Q: What surface does this minibinder cover on its target, a SUKH-3 domain containing protein from Actinomycetes?

The target sequence is: MAGISEALPGGCRSEETDRVLRAAGWHPGRSVPTAEWERVLHERGGFAMHEAARRFLAEFGGLASEERGPGRTMARTGFRLDPLAAEWDDEIFDVLSEEAGAYPYPVGEADRRSTYLGIAPDGKVYAGMDSVTLLAETADVALEKLIEGIR

The 67-residue starting binder is: VELTPKERYRFFKRVVRSALARATSPEERARAYDALTELIGELARSEDDVARMLRLLRFYFSQAARR

Backbone model:
């Protein structure tokens, strides 16, 4: 089906990104509870969930894709938006925060579970494990890059 | 008594730190990395265990290489 942009203001979601998100369980108005993730990550890793992370996880938390194949600039390797992947890795996130000059909150993993994903209070999304890169200025673009194989 | 996933992870972390403290050359670090990778196969009980331990292993060895 040809994609029609029904994206919210600030972005035009590609047909492929929309397809993959919906196949993973996303729908307009999706909102899942975030309180348990917040409690566990705070208790076990000292993470403090800020509003950008809360909004992202309410809409996208729990989604995963294992779709493989050619991407736009690299192969697609999947992602899992489960913030608990980082629950015992506050040390790693301390390094990521120092290198980013920001405070990314864990929102999942990518690249065959080799890379953490984090969202900073200003909404920027970072990817990293032993070094950090700015994946995207916004969550919508970050998801597009993860889904369509753009790095 | 069976270890919990967190106990397995913490045990692995201690072994990684100990092995890196003893490895004083690039060759020793490479051998330690290989041995620790094999230990993951013996210790892990789930795909989650494997993913967490492998990330931890890569993290510590990467940090050691930078320092």
């Amino acid at each position: 089906m040809a994609g029609i942009s029904e994206a919210l203001p600030g972005g035009c979601r590609s047909e492929e990104t929309d397809r993959v998100l919906r196949a993973a369980g996303w729908h307009p108005g999706r909102s899942v509870p975030t309180a348990e993730w917040e409690r566990v990550l705070h208790e076990r890793g000292g993470f403090a969930m800020h509003e950008a992370a809360r909004r992202f996880l309410a809409e996208f938390g729990g989604l995963a894709s294992e779709e493989r194949g050619p991407g736009r600039t690299m192969a697609r390797t999947g992602f899992r938006l489960d913030p608990l992947a980082a629950e015992w890795d506050d040390e790693i996130f301390d390094v990521l925060s120092e290198e980013a000059g920001a405070y990314p909150y864990p929102v999942g993993e990518a690249d065959r579970r080799s890379t953490y994903l984090g969202i900073a209070p200003d909404g920027k999304v970072y990817a990293g494990m032993d070094s950090v890169t700015l994946l995207a200025e916004t969550a919508d673009v970050a998801l597009e890059k993860l889904i369509e194989g753009i790095r | 008594v069976e270890l919990t996933p967190k106990e397995r992870y913490r045990f692995f972390k201690r072994v990684v730190r100990s092995a890196l403290a003893r490895a004083t050359s690039p060759e020793e670090r490479a051998r330690a990395y290989d041995a620790l990778t094999e230990l993951i196969g013996e210790l892990a009980r789930s795909e989650d265990d494997v993913a967490r331990m492998l990330r931890l292993l890569r993290f510590y060895f990467s940090q050691a290489a930078r320092r």

A: It covers a largely acidic patch of helices, strands and loops. The target's Asp89, Glu91, Glu99, Glu109 and Asp130 lie alongside its basic Arg113 and the nonpolar surfaces of Trp88, Ile92, Val95, Tyr116 and Met129. The binder meets them with helices 1 and 3. All structures and outcomes here come from computation, not from experiment. Each design is compared with the baseline, the best one so far.

Q: What happens when the binder's Glu47 is mutated to Phe?

A: The design ranks lower. Glu47, in helix 3, only grazes the target's Arg113, yet with Phe there is no reliable model of the complex. So slight a contact does not explain the loss.

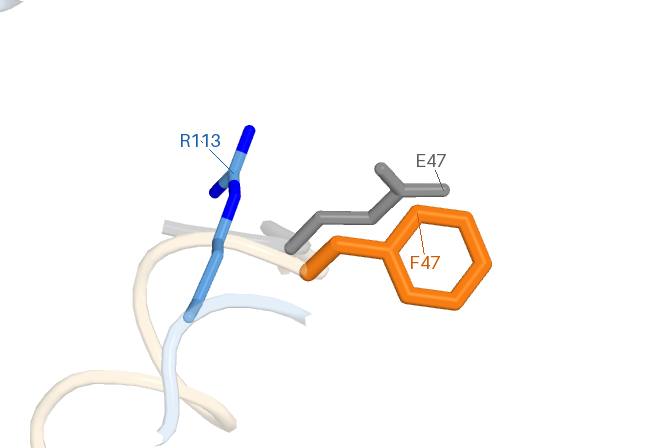
Glu47 to Phe near the target's Arg113, with the old side chain gray, the new one orange and target residues blue. Dashes in these pictures mark polar contacts in a single prediction; the discussion ignores those that don't recur across predictions.

Q: And Tyr9 to Asn, in helix 1?

A: Predicted affinity falls. Tyr9 rests against the target's Trp88 and hydrogen bonds to its Asp89, while the Asn design cannot be placed with confidence. Asn can hydrogen bond too, but probably lacks the reach and broad face to serve both partners.

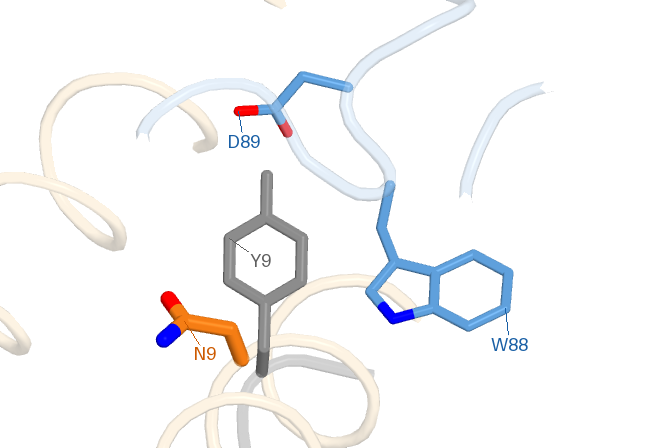
Tyr9 to Asn beside the target's Trp88 and Asp89.

Q: What about Tyr9 to Arg?

A: It underperforms in silico. Arg could in principle stack on the target's Trp88 and pair with Asp89, but no dependable pose emerges, suggesting that the aromatic ring fits better.

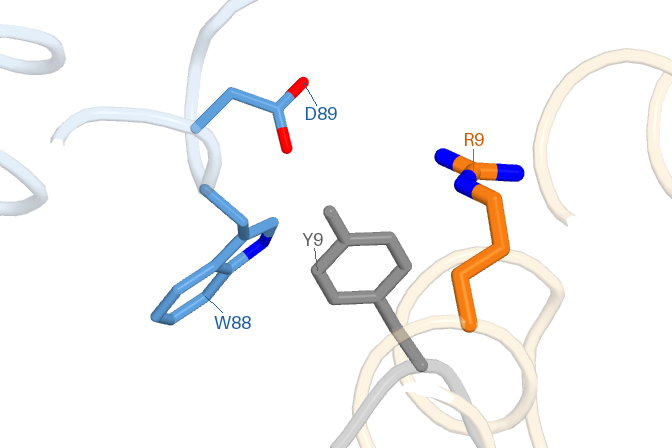
Tyr9 to Arg beside the target's Trp88 and Asp89.

Q: How do Arg55 to Phe and Arg66 to Phe fare together?

A: The pair is disfavored by the calculation. In helix 3, Arg55 forms a salt bridge with the target's Glu109 and hydrogen bonds to its Tyr116 and Arg113 backbone. Arg66 pairs with the target's Glu99 and bonds to its Asp130 backbone. Phe can make none of these links, which may explain why the binding mode becomes uncertain, though the two effects cannot be separated.

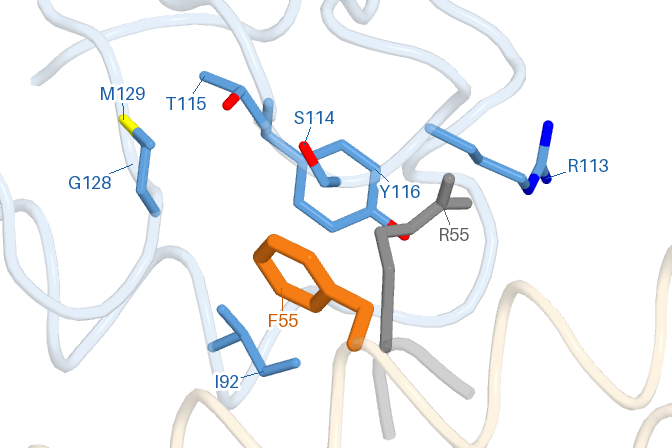
Arg55 to Phe among target residues including Arg113, Ser114, Tyr116 and Met129.

Q: What does Ser62 to Ile do?

A: It ranks lower. Ser62, in helix 3, sits against the target's Asp130 and hydrogen bonds to it. Ile gives no trustworthy pose, plausibly because it brings nonpolar bulk up to a carboxylate.

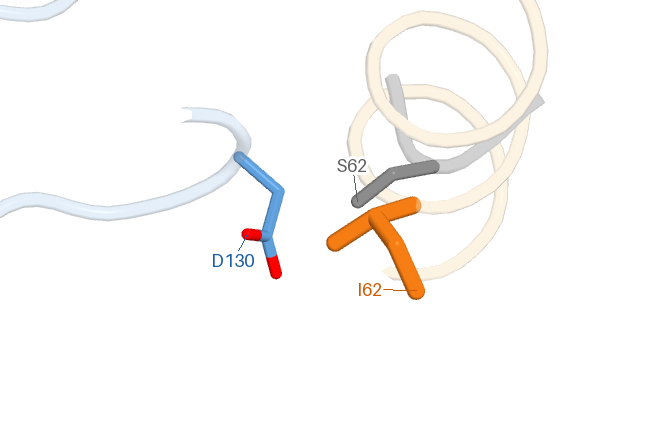
Ser62 to Ile next to the target's Asp130.

Q: And Ala51 to Val?

A: Predicted affinity rises sharply, and this becomes the baseline. Both side chains lean from helix 3 onto the target's Arg113, and the larger Val probably covers it more fully. Next door, the binder's Arg52 moves its hydrogen bond from the backbone of the target's Leu84 to that of Ala85, loses its salt bridge to Glu87 and nears the like-charged Arg113.

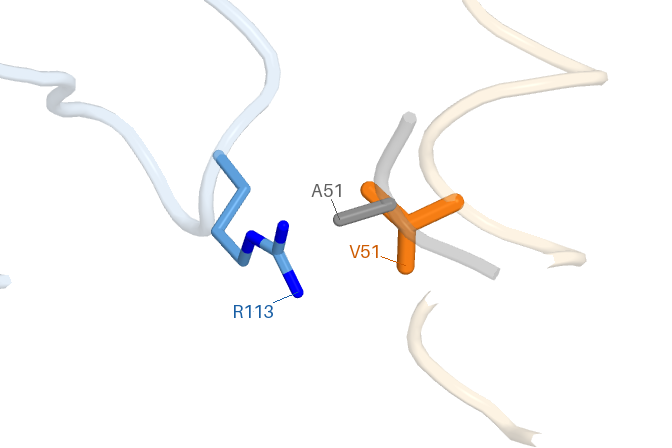
Ala51 to Val against the target's Arg113.

Q: With Val51 in place, what about Tyr60 to Ala?

A: That design ranks far lower. Tyr60, in helix 3, touches and hydrogen bonds to the target's Glu91, whereas Ala makes no lasting contact. The cost could lie in the lost bond or the lost bulk. A new salt bridge from the binder's Lys13 to Glu91 does not make up for it.

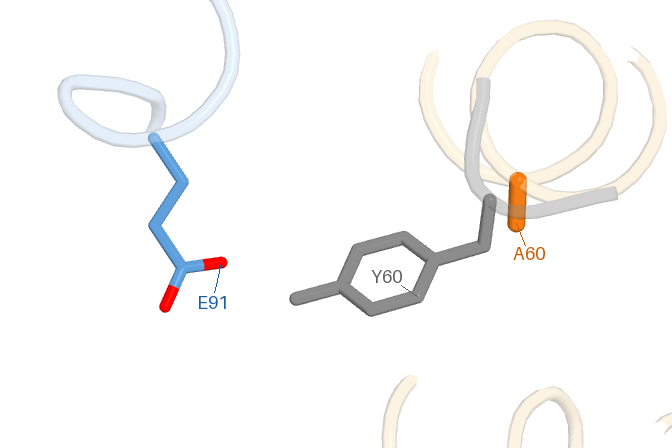
Tyr60 to Ala near the target's Glu91.

Q: How about Phe59 to Leu with Arg66 to Lys?

A: The calculation strongly disfavors them. Phe59, in helix 3, nestles against the target's Ile92 and Val95, as well as Glu91 and Asp130, and the mutant has no reliable placement. Since Lys keeps the charge that pairs with the target's Glu99, the lost ring is the likelier cause, but this design does not isolate it.

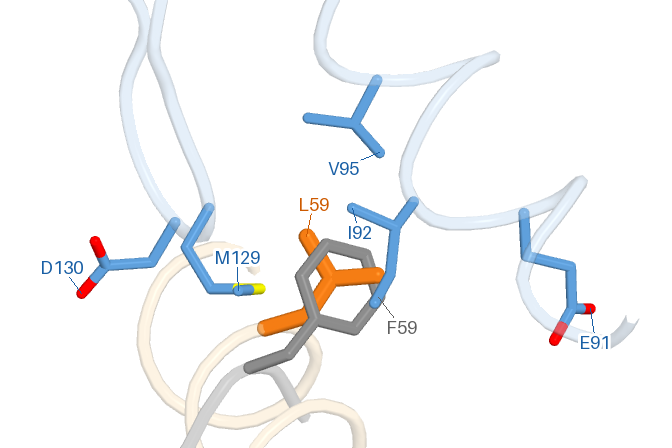
Phe59 to Leu among the target's Glu91, Ile92, Val95, Met129 and Asp130.

Q: What comes of Arg17 to Trp?

A: It underperforms in silico. Neither residue holds a steady target contact from this helix 1 position, so the contacts offer little explanation. Arg17 does pair with the target's Glu91 in the starting design, so its positive charge may be useful.

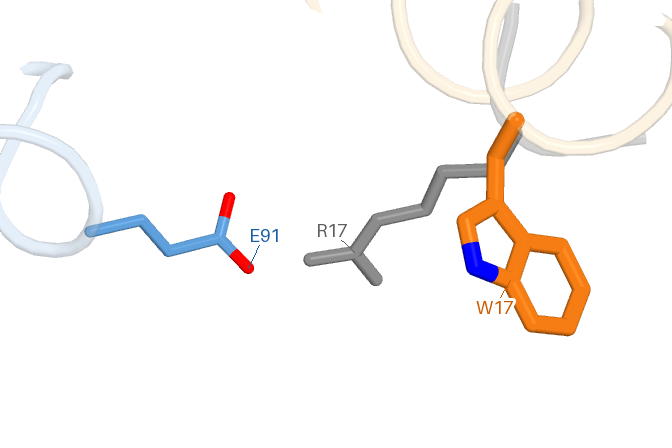
Arg17 to Trp near the target's Glu91.

Q: And Lys6 to Asn with Tyr9 to Leu?

A: Predicted affinity falls steeply. Both original residues lie against the target's Trp88, and without them the binder shifts. Asn6 hydrogen bonds to the target's Asp82, Leu9 just brushes its Arg113, and the binder's Asp48 and Val51 lose their hold on that arginine. The original pair seems to help keep the binder in register.

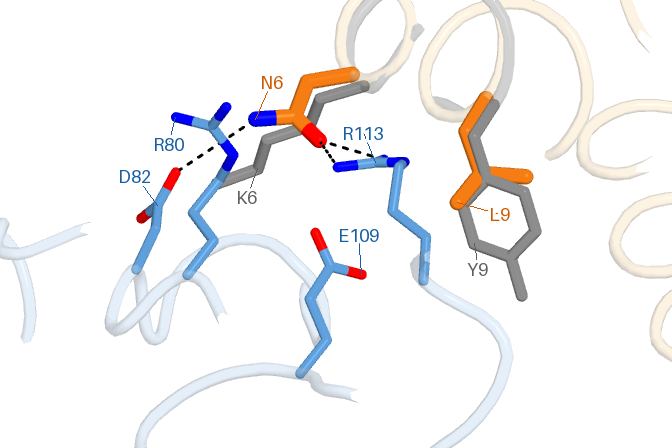
Lys6 to Asn and Tyr9 to Leu, with the old binder laid onto the new pose, near the target's Arg80, Asp82, Glu109 and Arg113.

Q: What about Pro5 to Gly with Ser62 to His?

A: This ranks much lower. Pro5, in helix 1, skims the target's Trp88, and Gly loses that touch. His62 still meets the target's Asp130, but without serine's hydrogen bond. A looser helix, a poorer fit at Asp130, or both could be responsible.

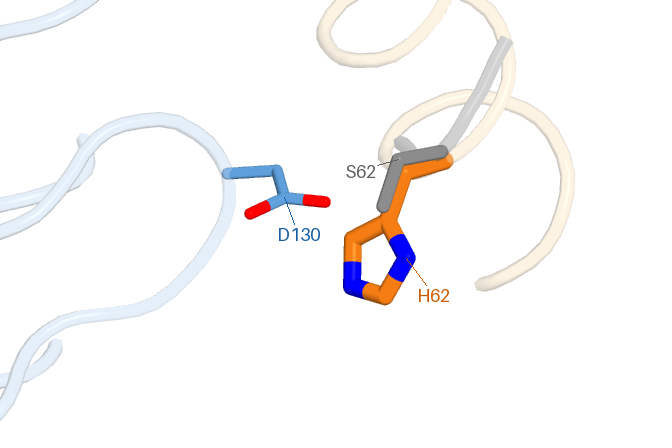
Ser62 to His next to the target's Asp130.

Q: How does Phe59 to Met fare?

A: It is heavily disfavored by the calculation, and no convincing complex forms in the model. Met is hydrophobic but flexible, so the target's Ile92 and Val95 appear to prefer a rigid, flat ring.

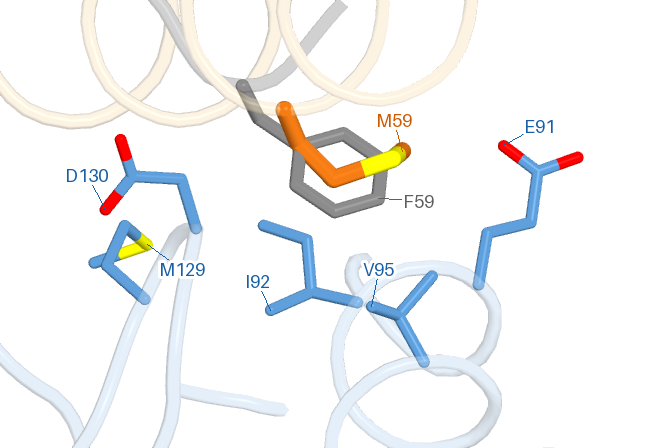
Phe59 to Met among the target's Glu91, Ile92, Val95, Met129 and Asp130.

Q: And Tyr60 to Leu?

A: It outperforms the baseline in silico and is carried forward. Leu hardly reaches the target's Glu91, so tyrosine's hydrogen bond is dispensable. The binder's Ser62 also loses its bond to the target's Asp130. These contacts do not explain the gain, but the contrast with Ala suggests that hydrophobic bulk matters, perhaps for the binder's own packing.

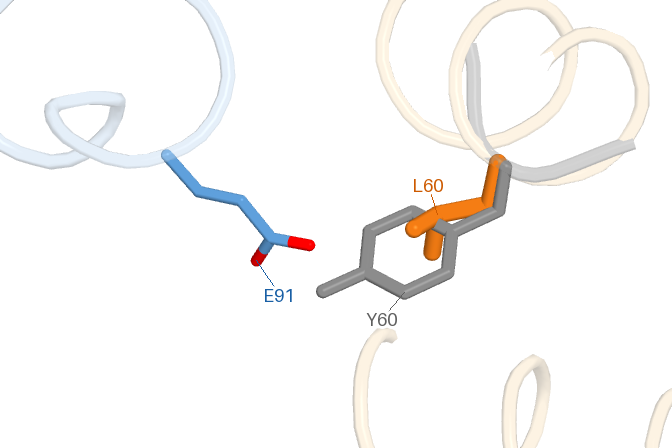
Tyr60 to Leu near the target's Glu91.

Q: What happens with Ala23 to Ser plus Arg66 to Lys?

A: The design ranks higher, and both mutations join the baseline. Position 23, in a binder loop, has no steady target contact either way. Lys66 keeps the salt bridge to the target's Glu99 and the bond to its Asp130 backbone. The contacts reveal no cause, and neither mutation can take the credit alone.

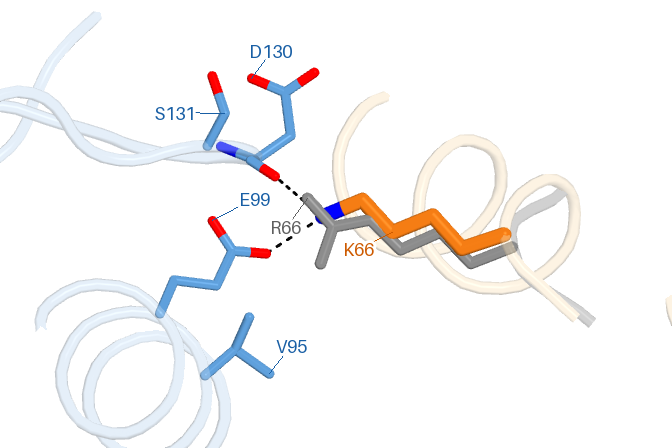
Arg66 to Lys near the target's Val95, Glu99, Asp130 and Ser131.

Q: What about Met53 to Gln with Gln63 to Leu, both in helix 3?

A: They are expected to reduce affinity greatly. Gln63 lies against the target's Val95, while Met53 has no stable contact with the target. The mutant's pose is uncertain. Met53 may support the binder's fold, but either mutation could be at fault.

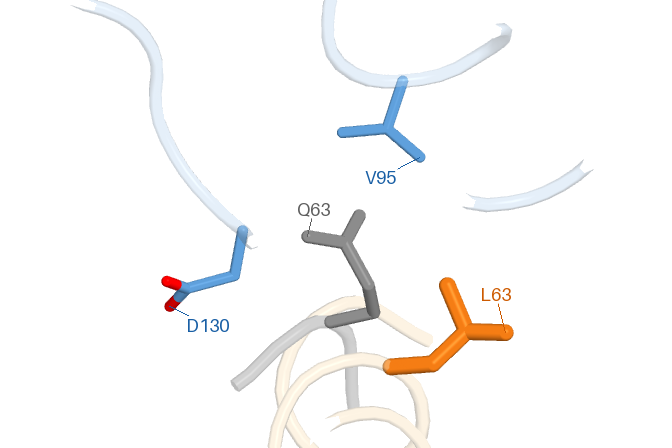
Gln63 to Leu near the target's Val95 and Asp130.

Q: And Lys6 to Gln with Met53 to Gln?

A: This pair also ranks far lower. Lys6 lies along the target's Trp88 in the baseline, and the mutant cannot be positioned reliably. The shared Met53 mutation falls under suspicion, although it is not tested alone.

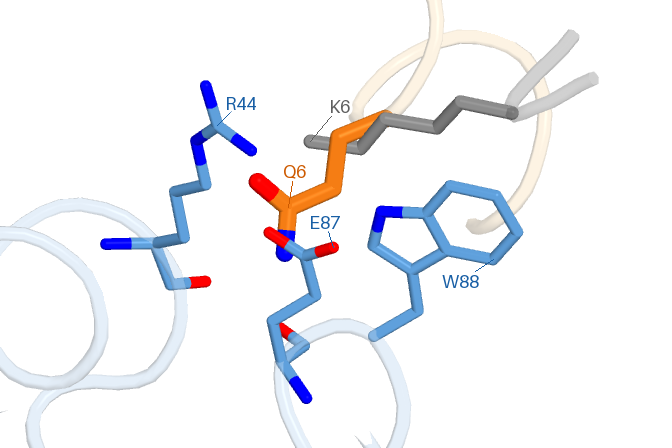
Lys6 to Gln, laid onto the earlier design's pose, near the target's Arg44, Glu87 and Trp88.

Q: What does Gln63 to Leu do by itself?

A: Predicted affinity falls. Leu still touches the target's Val95, and the binder's Phe59 gains contact with the target's Met129, so the contacts leave the drop unexplained. It is milder than when Met53 to Gln comes along, implying that mutation adds its own cost.

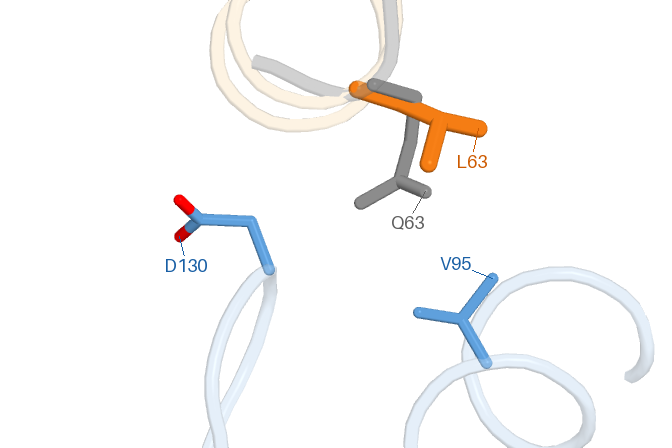
Gln63 to Leu beside the target's Val95 and Asp130.

Q: How does Tyr9 to Arg fare on this baseline?

A: It underperforms badly in silico. Arg keeps contact with the target's Trp88 but loses the hydrogen bond to its Asp89 and forms no salt bridge instead. Opposite charge apparently cannot replace tyrosine's geometry.

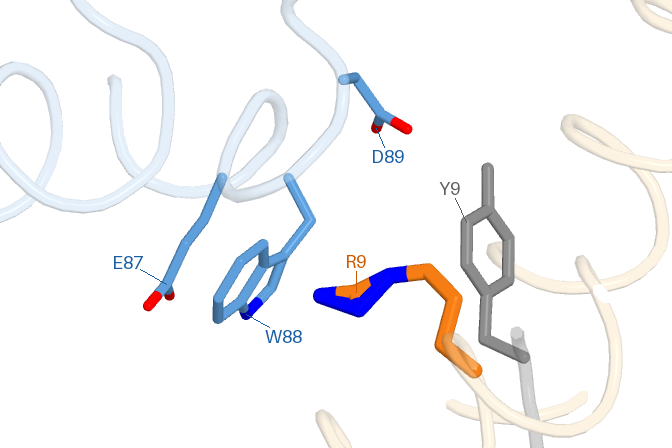
Tyr9 to Arg near the target's Glu87, Trp88 and Asp89.

Q: Which design is best overall?

A: The one combining Ala23 to Ser, Ala51 to Val, Tyr60 to Leu and Arg66 to Lys. It ranks far higher than the start, and its interface is confidently predicted.

Its sequence is: VELTPKERYRFFKRVVRSALARSTSPEERARAYDALTELIGELARSEDDVVRMLRLLRFLFSQAAKR

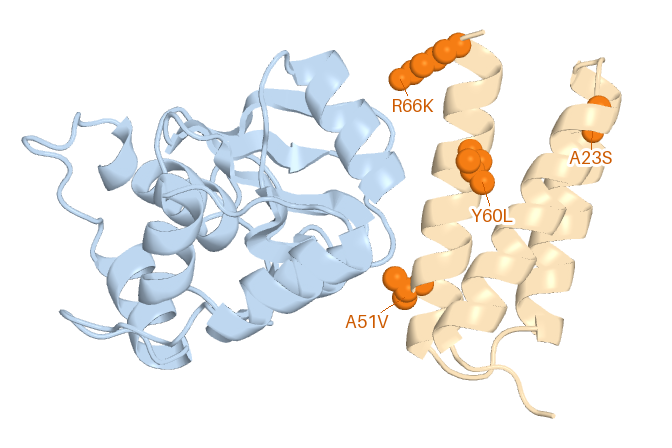
The final complex, with the target pale blue, the binder pale orange and side chains that differ from the start as orange spheres.

Q: So what does this target want from a binder?

A: The predictions favor two aromatic anchors: Tyr9 against the target's Trp88 and Asp89, and Phe59 on its Ile92 and Val95. Around them they favor positive side chains facing the target's acids, with Arg55 at Asp89 and Glu109, Lys13 and Arg17 at Glu91, and Lys or Arg at position 66 by Glu99. The target's Arg113 is met by the binder's acidic Asp48 and compact, nonpolar Val51.

Elsewhere on the binder, they favor Leu at 60, a small polar Ser at 62, and keeping Glu47, Gln63 and probably Lys6 and Met53. They disfavor replacing either anchor, trading the interface arginines for aromatics, putting bulk at 62 or shrinking position 60 to Ala.